Student: How does a small protein grip a surface that mixes oily side chains with charged ones? Covering the first is favorable, but covering the second can cost them their water.

Tutor: That is the problem at this site, a set of helices and loops on a site-specific integrase from Carnobacterium, possibly just one domain of it. Every structure and outcome here comes from computer prediction, not measurement.

Student: The target sequence is MLAAFKKYMIDVKDLSGKTVKRHIEHLDFYLNIYLAEYEKVTPINSVESIENFLGNFFVRKNLMSSHTSLKQNGSALKKLYQFLYDAGEISKIKFTEINEFIRTGLQEGEEYLSFIDDESWF

The starting minibinder, an arginine-rich tail followed by three helices, is RRRRRRRRRRRRRRRRHNKELEAFARYQIKYYERLFSDSHDDYVRRQQPEFQKLFQEYLKQLDNDPDEDRYLKVHKKLRKLLKSFMKYRERRQ

Each step makes changes to the binder, starting from the best version so far, the working design. Does R10P+H75L weaken the interaction?

Tutor: No, it is predicted to tighten, so this becomes the working design. In the tail, P10 gives up the arginine's contact with target N52. In helix 3, H75 lies against target R60, Y112 and I116 and hydrogen-bonds to Y112, whereas L75 keeps only R60. Leucine may suit that arginine's hydrocarbon stem, but the binder also shifts, and neither change can take sole credit.

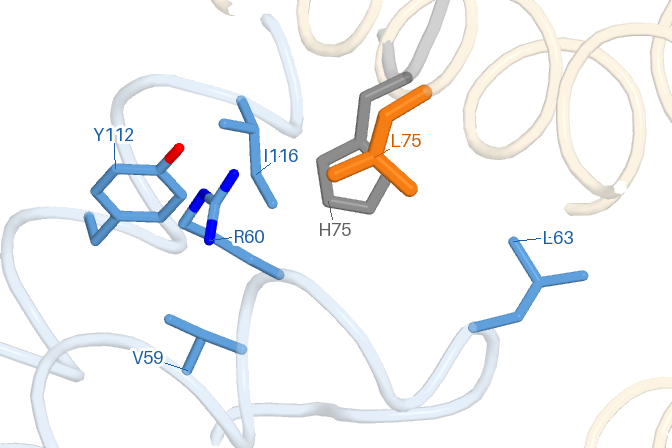
H75L near target R60, Y112 and I116, with the old side chain gray, the new one orange and target residues blue. In every panel, a dashed line is a polar contact in that particular model; the text goes by what most predictions agree on, which may be fewer bonds.

Student: How does L21Y+E68Q stack up against the working design?

Tutor: Far behind in predicted binding. L21, in helix 1, nestles among target F29, I33, F57 and K61. Tyrosine keeps only K61 of these and hydrogen-bonds to target Y38, perhaps being too large and polar for the original spot. Loop residue 68, now uncharged, also loses its salt bridge to target R60.

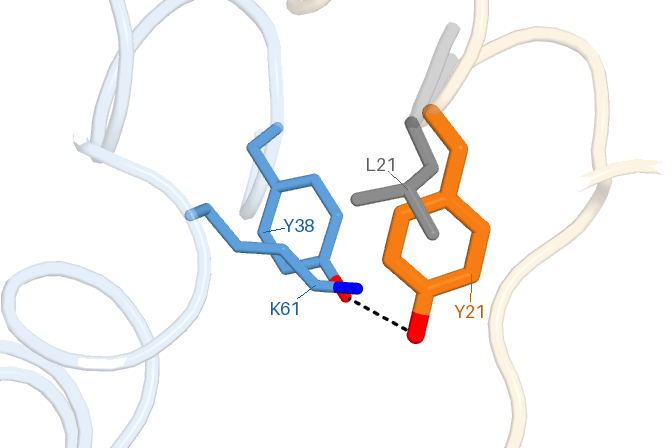
L21Y near target Y38 and K61, with the old binder overlaid on the new pose.

Student: Should R15G+L62H be avoided?

Tutor: Yes, predicted binding drops sharply, with no reliable placement of the binder. Tail residue R15 has no stable contact to lose, while L62, in helix 2, rests against target K61 and hydrogen-bonds to it through its own backbone. A polar ring might disturb that fit, though this is only inference.

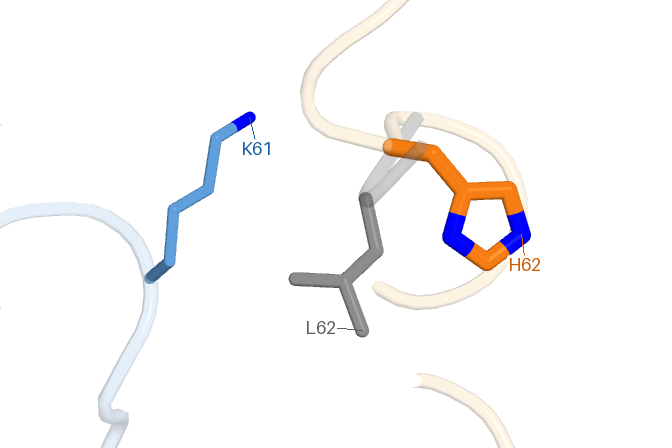
L62H near target K61, with the variant overlaid on the earlier pose.

Student: Does R12H+R15A weaken the interaction?

Tutor: No, it is essentially unaffected in the prediction, and the working design stays. R12 only grazes target Y38, and neither replacement holds a contact. These two tail arginines look dispensable.

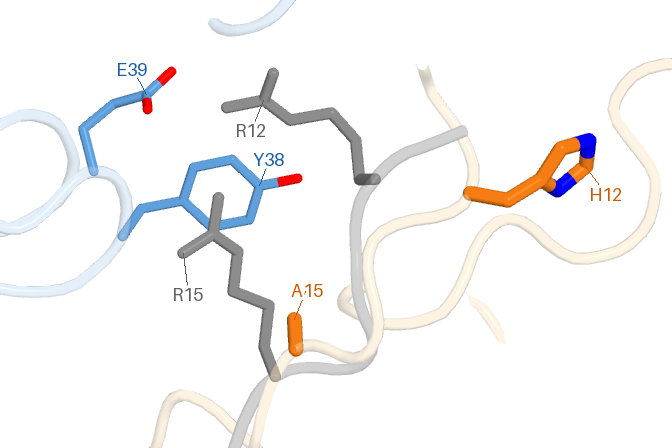
R12H and R15A with target Y38 and E39.

Student: How does L72A+K76H compare?

Tutor: Far ahead in predicted binding, so it becomes the working design. Both sit in helix 3. Alanine gives up the leucine's contact with target Y112, and position 76 moves from target I116 to F115, a plausible partner for a histidine ring. The binder resettles, and its loop between helices 2 and 3 gains hydrogen bonds, from the N64 backbone to target K61 and from D65 to target Y38. Less bulk may allow that seating, but the two changes aren't separated.

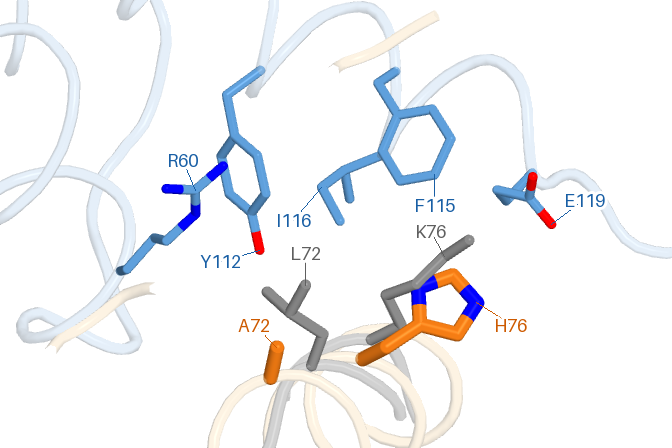
L72A and K76H with target R60, Y112, F115, I116 and E119.

Student: Should R9F+K73R be avoided?

Tutor: Yes, modelled binding drops. Tail position 9 finds no lasting partner either way. R73, in helix 3, reaches target F122 where lysine has no contact, but the binder shifts and loses both new loop hydrogen bonds. The added contact may favor a poorer seating.

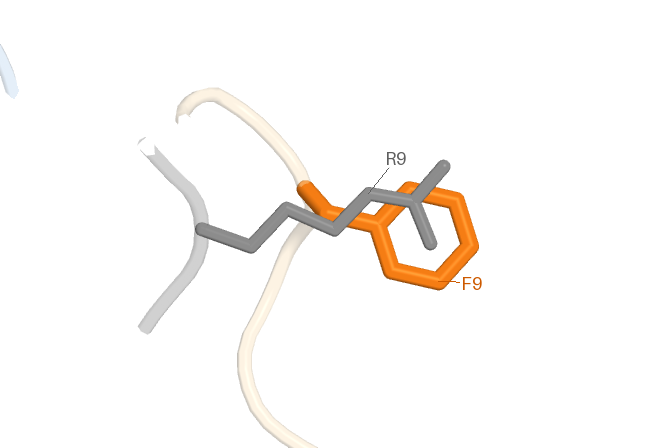
R9F, with no target residue close enough to draw.

Student: Does E20A+H40D weaken the interaction?

Tutor: No, the prediction is about the same, and neither is kept. E20, in helix 1, lies against target I33 and E37, which alanine only brushes. Lost packing might be offset by removing an acid from beside another acid. Loop position 40 has no stable contact in either form.

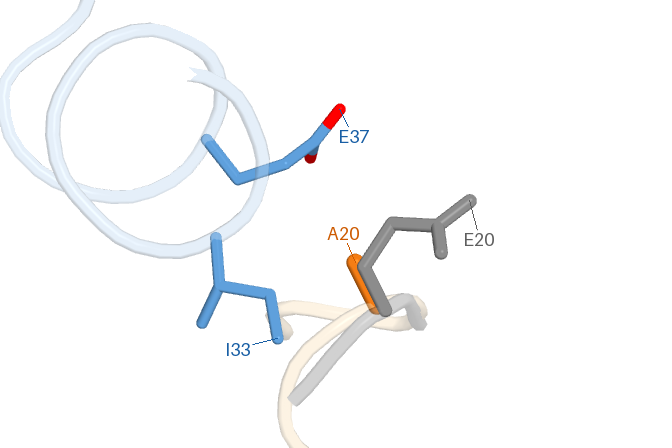
E20A beside target I33 and E37.

Student: Where does R7H+P66D stand against the working design?

Tutor: Far behind, by prediction. Tail position 7 is unengaged before and after. But loop residue P66 fits against target N56, F57, R60 and K61, and aspartate holds none of them, despite the positive charges on offer. Proline's rigid, nonpolar ring probably both fills this spot and shapes the loop.

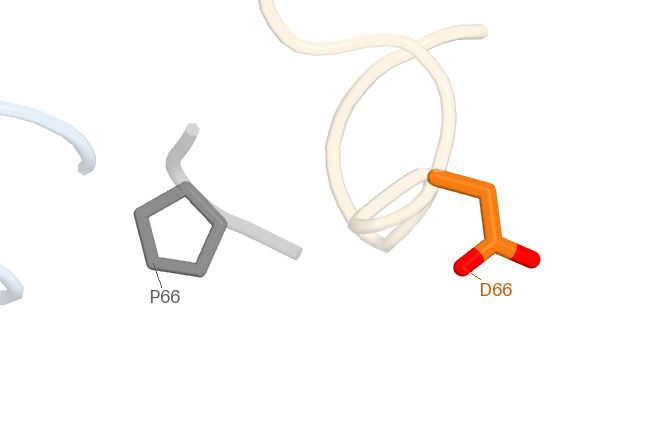
P66D, with the old binder overlaid on the new pose and no target residue close enough to draw.

Student: Should R6Y+R9F be avoided?

Tutor: Yes, predicted binding falls. Two unengaged tail arginines become rings that do find partners, Y6 on target Y112 and F9 on target R60. Yet the binder moves, losing the loop hydrogen bonds from N64 and D65. The new contacts apparently don't repay that.

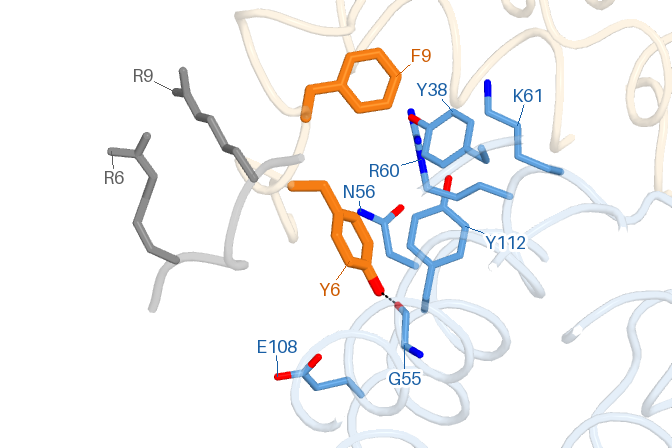
R6Y and R9F near target R60 and Y112, with the old binder overlaid on the new pose.

Student: Does R6Y+K73R weaken the interaction?

Tutor: Yes, it weakens in the model. Y6 now meets target F115 and R73 meets target F122, while the same two loop hydrogen bonds vanish. Every pairing of R6Y, R9F and K73R loses ground, so no single one explains all three results.

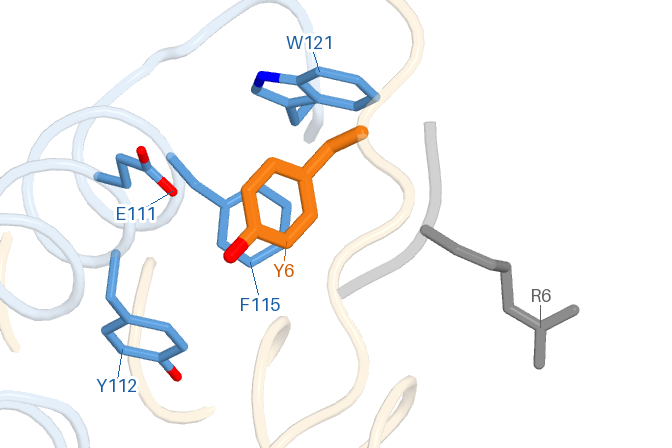
R6Y near target F115 and W121, with the old binder overlaid on the new pose.

Student: How does R6Y+Y58L stack up?

Tutor: Far behind in predicted binding, with no trustworthy arrangement of the complex. Y58, in helix 2, rests on target L63, and leucine may be too short to replace its ring. The tail change R6Y accompanies milder losses elsewhere, which casts suspicion on Y58L without isolating it.

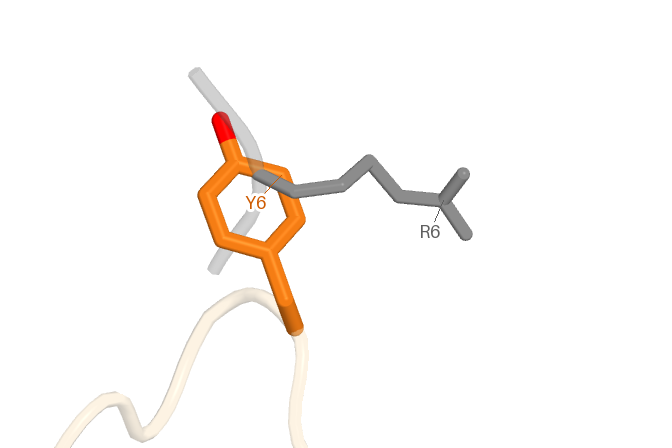
R6Y, with the variant overlaid on the earlier pose and no target residue close enough to draw.

Student: Should L21F+N64D be avoided?

Tutor: Yes, computed binding drops steeply. L21 now touches target I33 and K61, while phenylalanine leaves I33 and adds target Y38 and F57. D64 loses the backbone hydrogen bond to target K61. Both rings tried at 21 accompany large losses, suggesting a size limit, though neither comes alone.

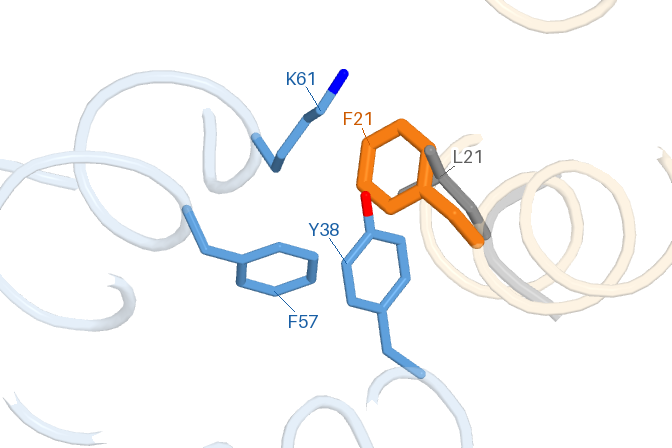
L21F near target Y38, F57 and K61, with the old binder overlaid on the new pose.

Student: Does N64D+S84P weaken the interaction?

Tutor: Yes, greatly, in the prediction. D64 again loses the bond to target K61. Aspartate has the same backbone as asparagine, so the effect may be indirect, through loop shape or charge. Position 84 has no stable contact either way, but proline could distort helix 3.

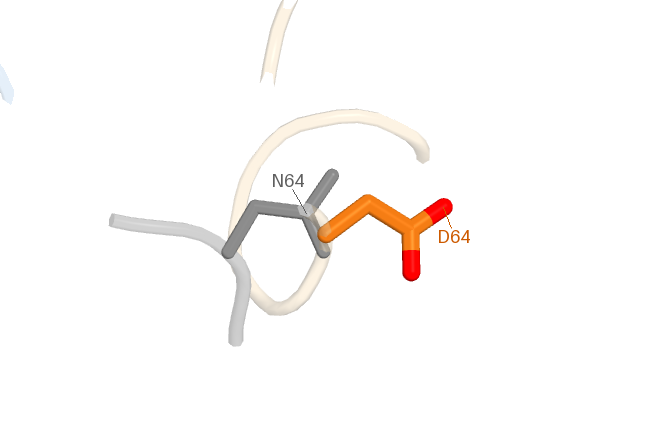
N64D, with no target residue close enough to draw.

Student: How does R7T+L75M measure up?

Tutor: Behind the working design in modelled binding. Tail position 7 stays unengaged. M75 keeps the leucine's contact with target R60 and adds target L63, so the contacts don't explain the decline.

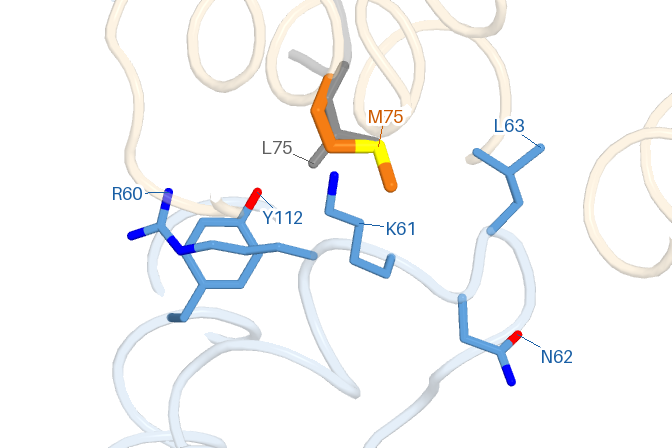
L75M with target R60, K61, N62, L63 and Y112.

Student: Should P66Q+D67S be avoided?

Tutor: Yes, predicted binding drops a long way. Glutamine loses all of the proline's packing, and serine loses D67's slight touch on target N56 and R60. The neighboring N64 lets go of target K61 too, as though the loop works as a unit.

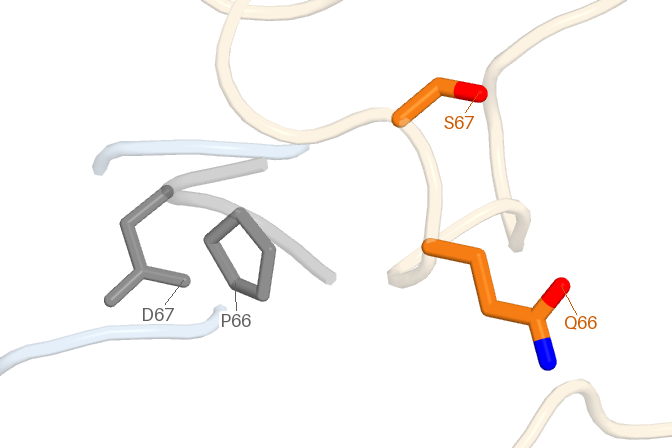
P66Q and D67S, with the old binder overlaid on the new pose and no target residue close enough to draw.

Student: Does E20Q+R79L weaken the interaction?

Tutor: Yes, severely by prediction, and the model cannot place the binder with confidence. R79, in helix 3, hydrogen-bonds to the backbone of target V59, L63 and S65, and to the S65 side chain. Leucine's side chain cannot make those bonds. Since position 20 appears to tolerate alanine, R79L is the likelier cause.

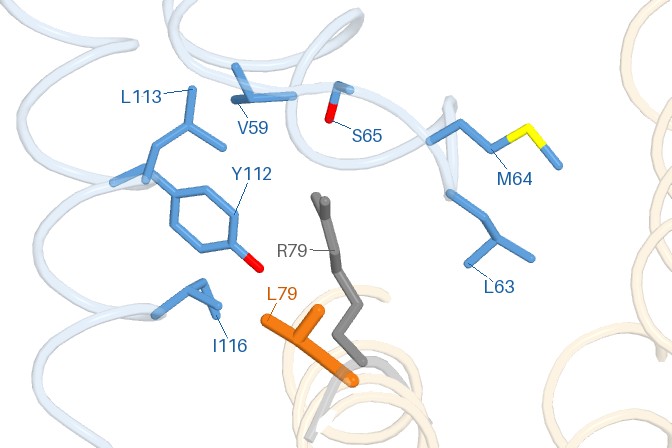
R79L near target V59, L63 and S65, with the variant overlaid on the earlier pose.

Student: How does R2E+K83P compare?

Tutor: Far behind in predicted binding. In the tail, E2 merely grazes target W121, where arginine holds nothing. K83, in helix 3, forms a salt bridge with target D117 and hydrogen-bonds to its backbone. Proline loses both and may bend the helix.

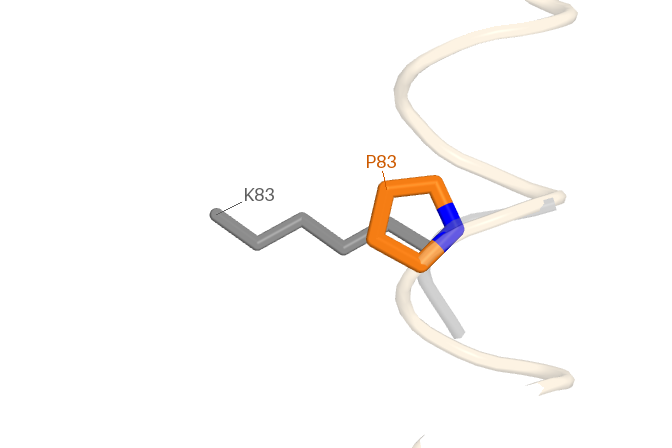
K83P, with the old binder overlaid on the new pose and no target residue close enough to draw.

Student: Should N64R+P66L be avoided?

Tutor: Yes, modelled binding falls heavily. R64 loses the backbone bond to target K61, and L66 keeps none of the proline's contacts. Leucine is nonpolar too, so proline's shape may be what matters, although the change at 64 clouds that reading.

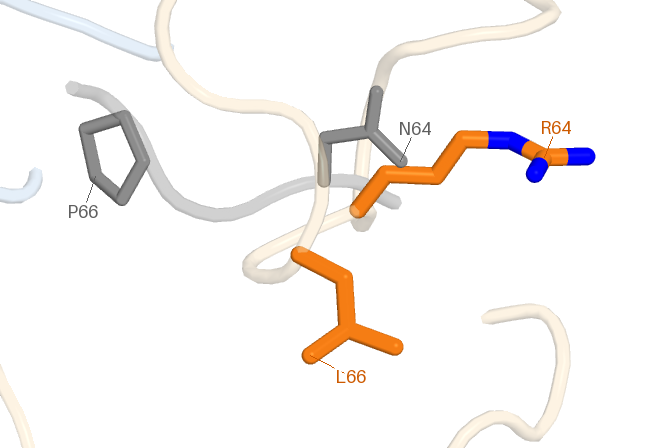
N64R and P66L, with the old binder overlaid on the new pose and no target residue close enough to draw.

Student: Which design comes out best overall?

Tutor: The one carrying R10P+L72A+H75L+K76H, with a confidently modelled interface and predicted binding far better than at the start.

Its sequence is RRRRRRRRRPRRRRRRHNKELEAFARYQIKYYERLFSDSHDDYVRRQQPEFQKLFQEYLKQLDNDPDEDRYAKVLHKLRKLLKSFMKYRERRQ

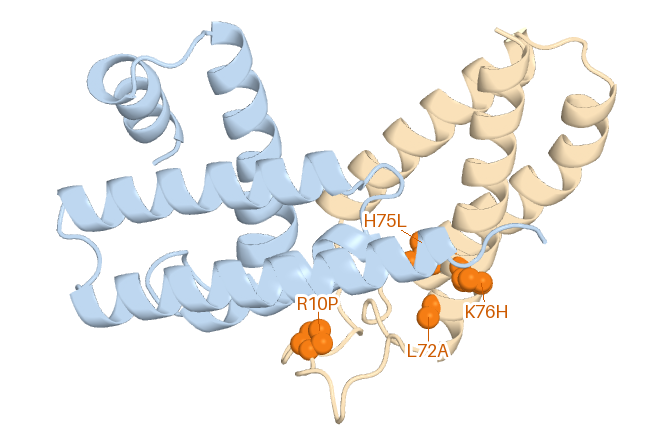
The whole final complex, with the target pale blue, the binder pale orange and side chains that differ from the start as orange spheres.

Student: So what does this target want from a binder?

Tutor: The predictions favor a close grip around target R60 through S65, with nonpolar groups against its hydrocarbon parts and hydrogen bonds to its backbone. Binder P66 supplies a compact ring against target N56, F57, R60 and K61, while N64 and D65 bond to target K61 and Y38. Helix 2 offers aromatic Y58 to target L63, with L62 at target K61.

In helix 3, they favor small A72 together with H76, leucine at 75 against target R60, arginine at 79 for its many hydrogen bonds, and lysine at 83 for target D117. In helix 1, they favor leucine at 21 beside target I33. Binder F24, Q28, Y31, Y32, Y71 and L78 also make contact, but are never varied.

Because changes come in pairs, these preferences are inferences. The predictions argue against rings at 21, replacing N64 or P66, removing the positive side chains at 79 and 83, putting proline in helix 3, and adding aromatic tail contacts at the expense of the loop's hold on the target.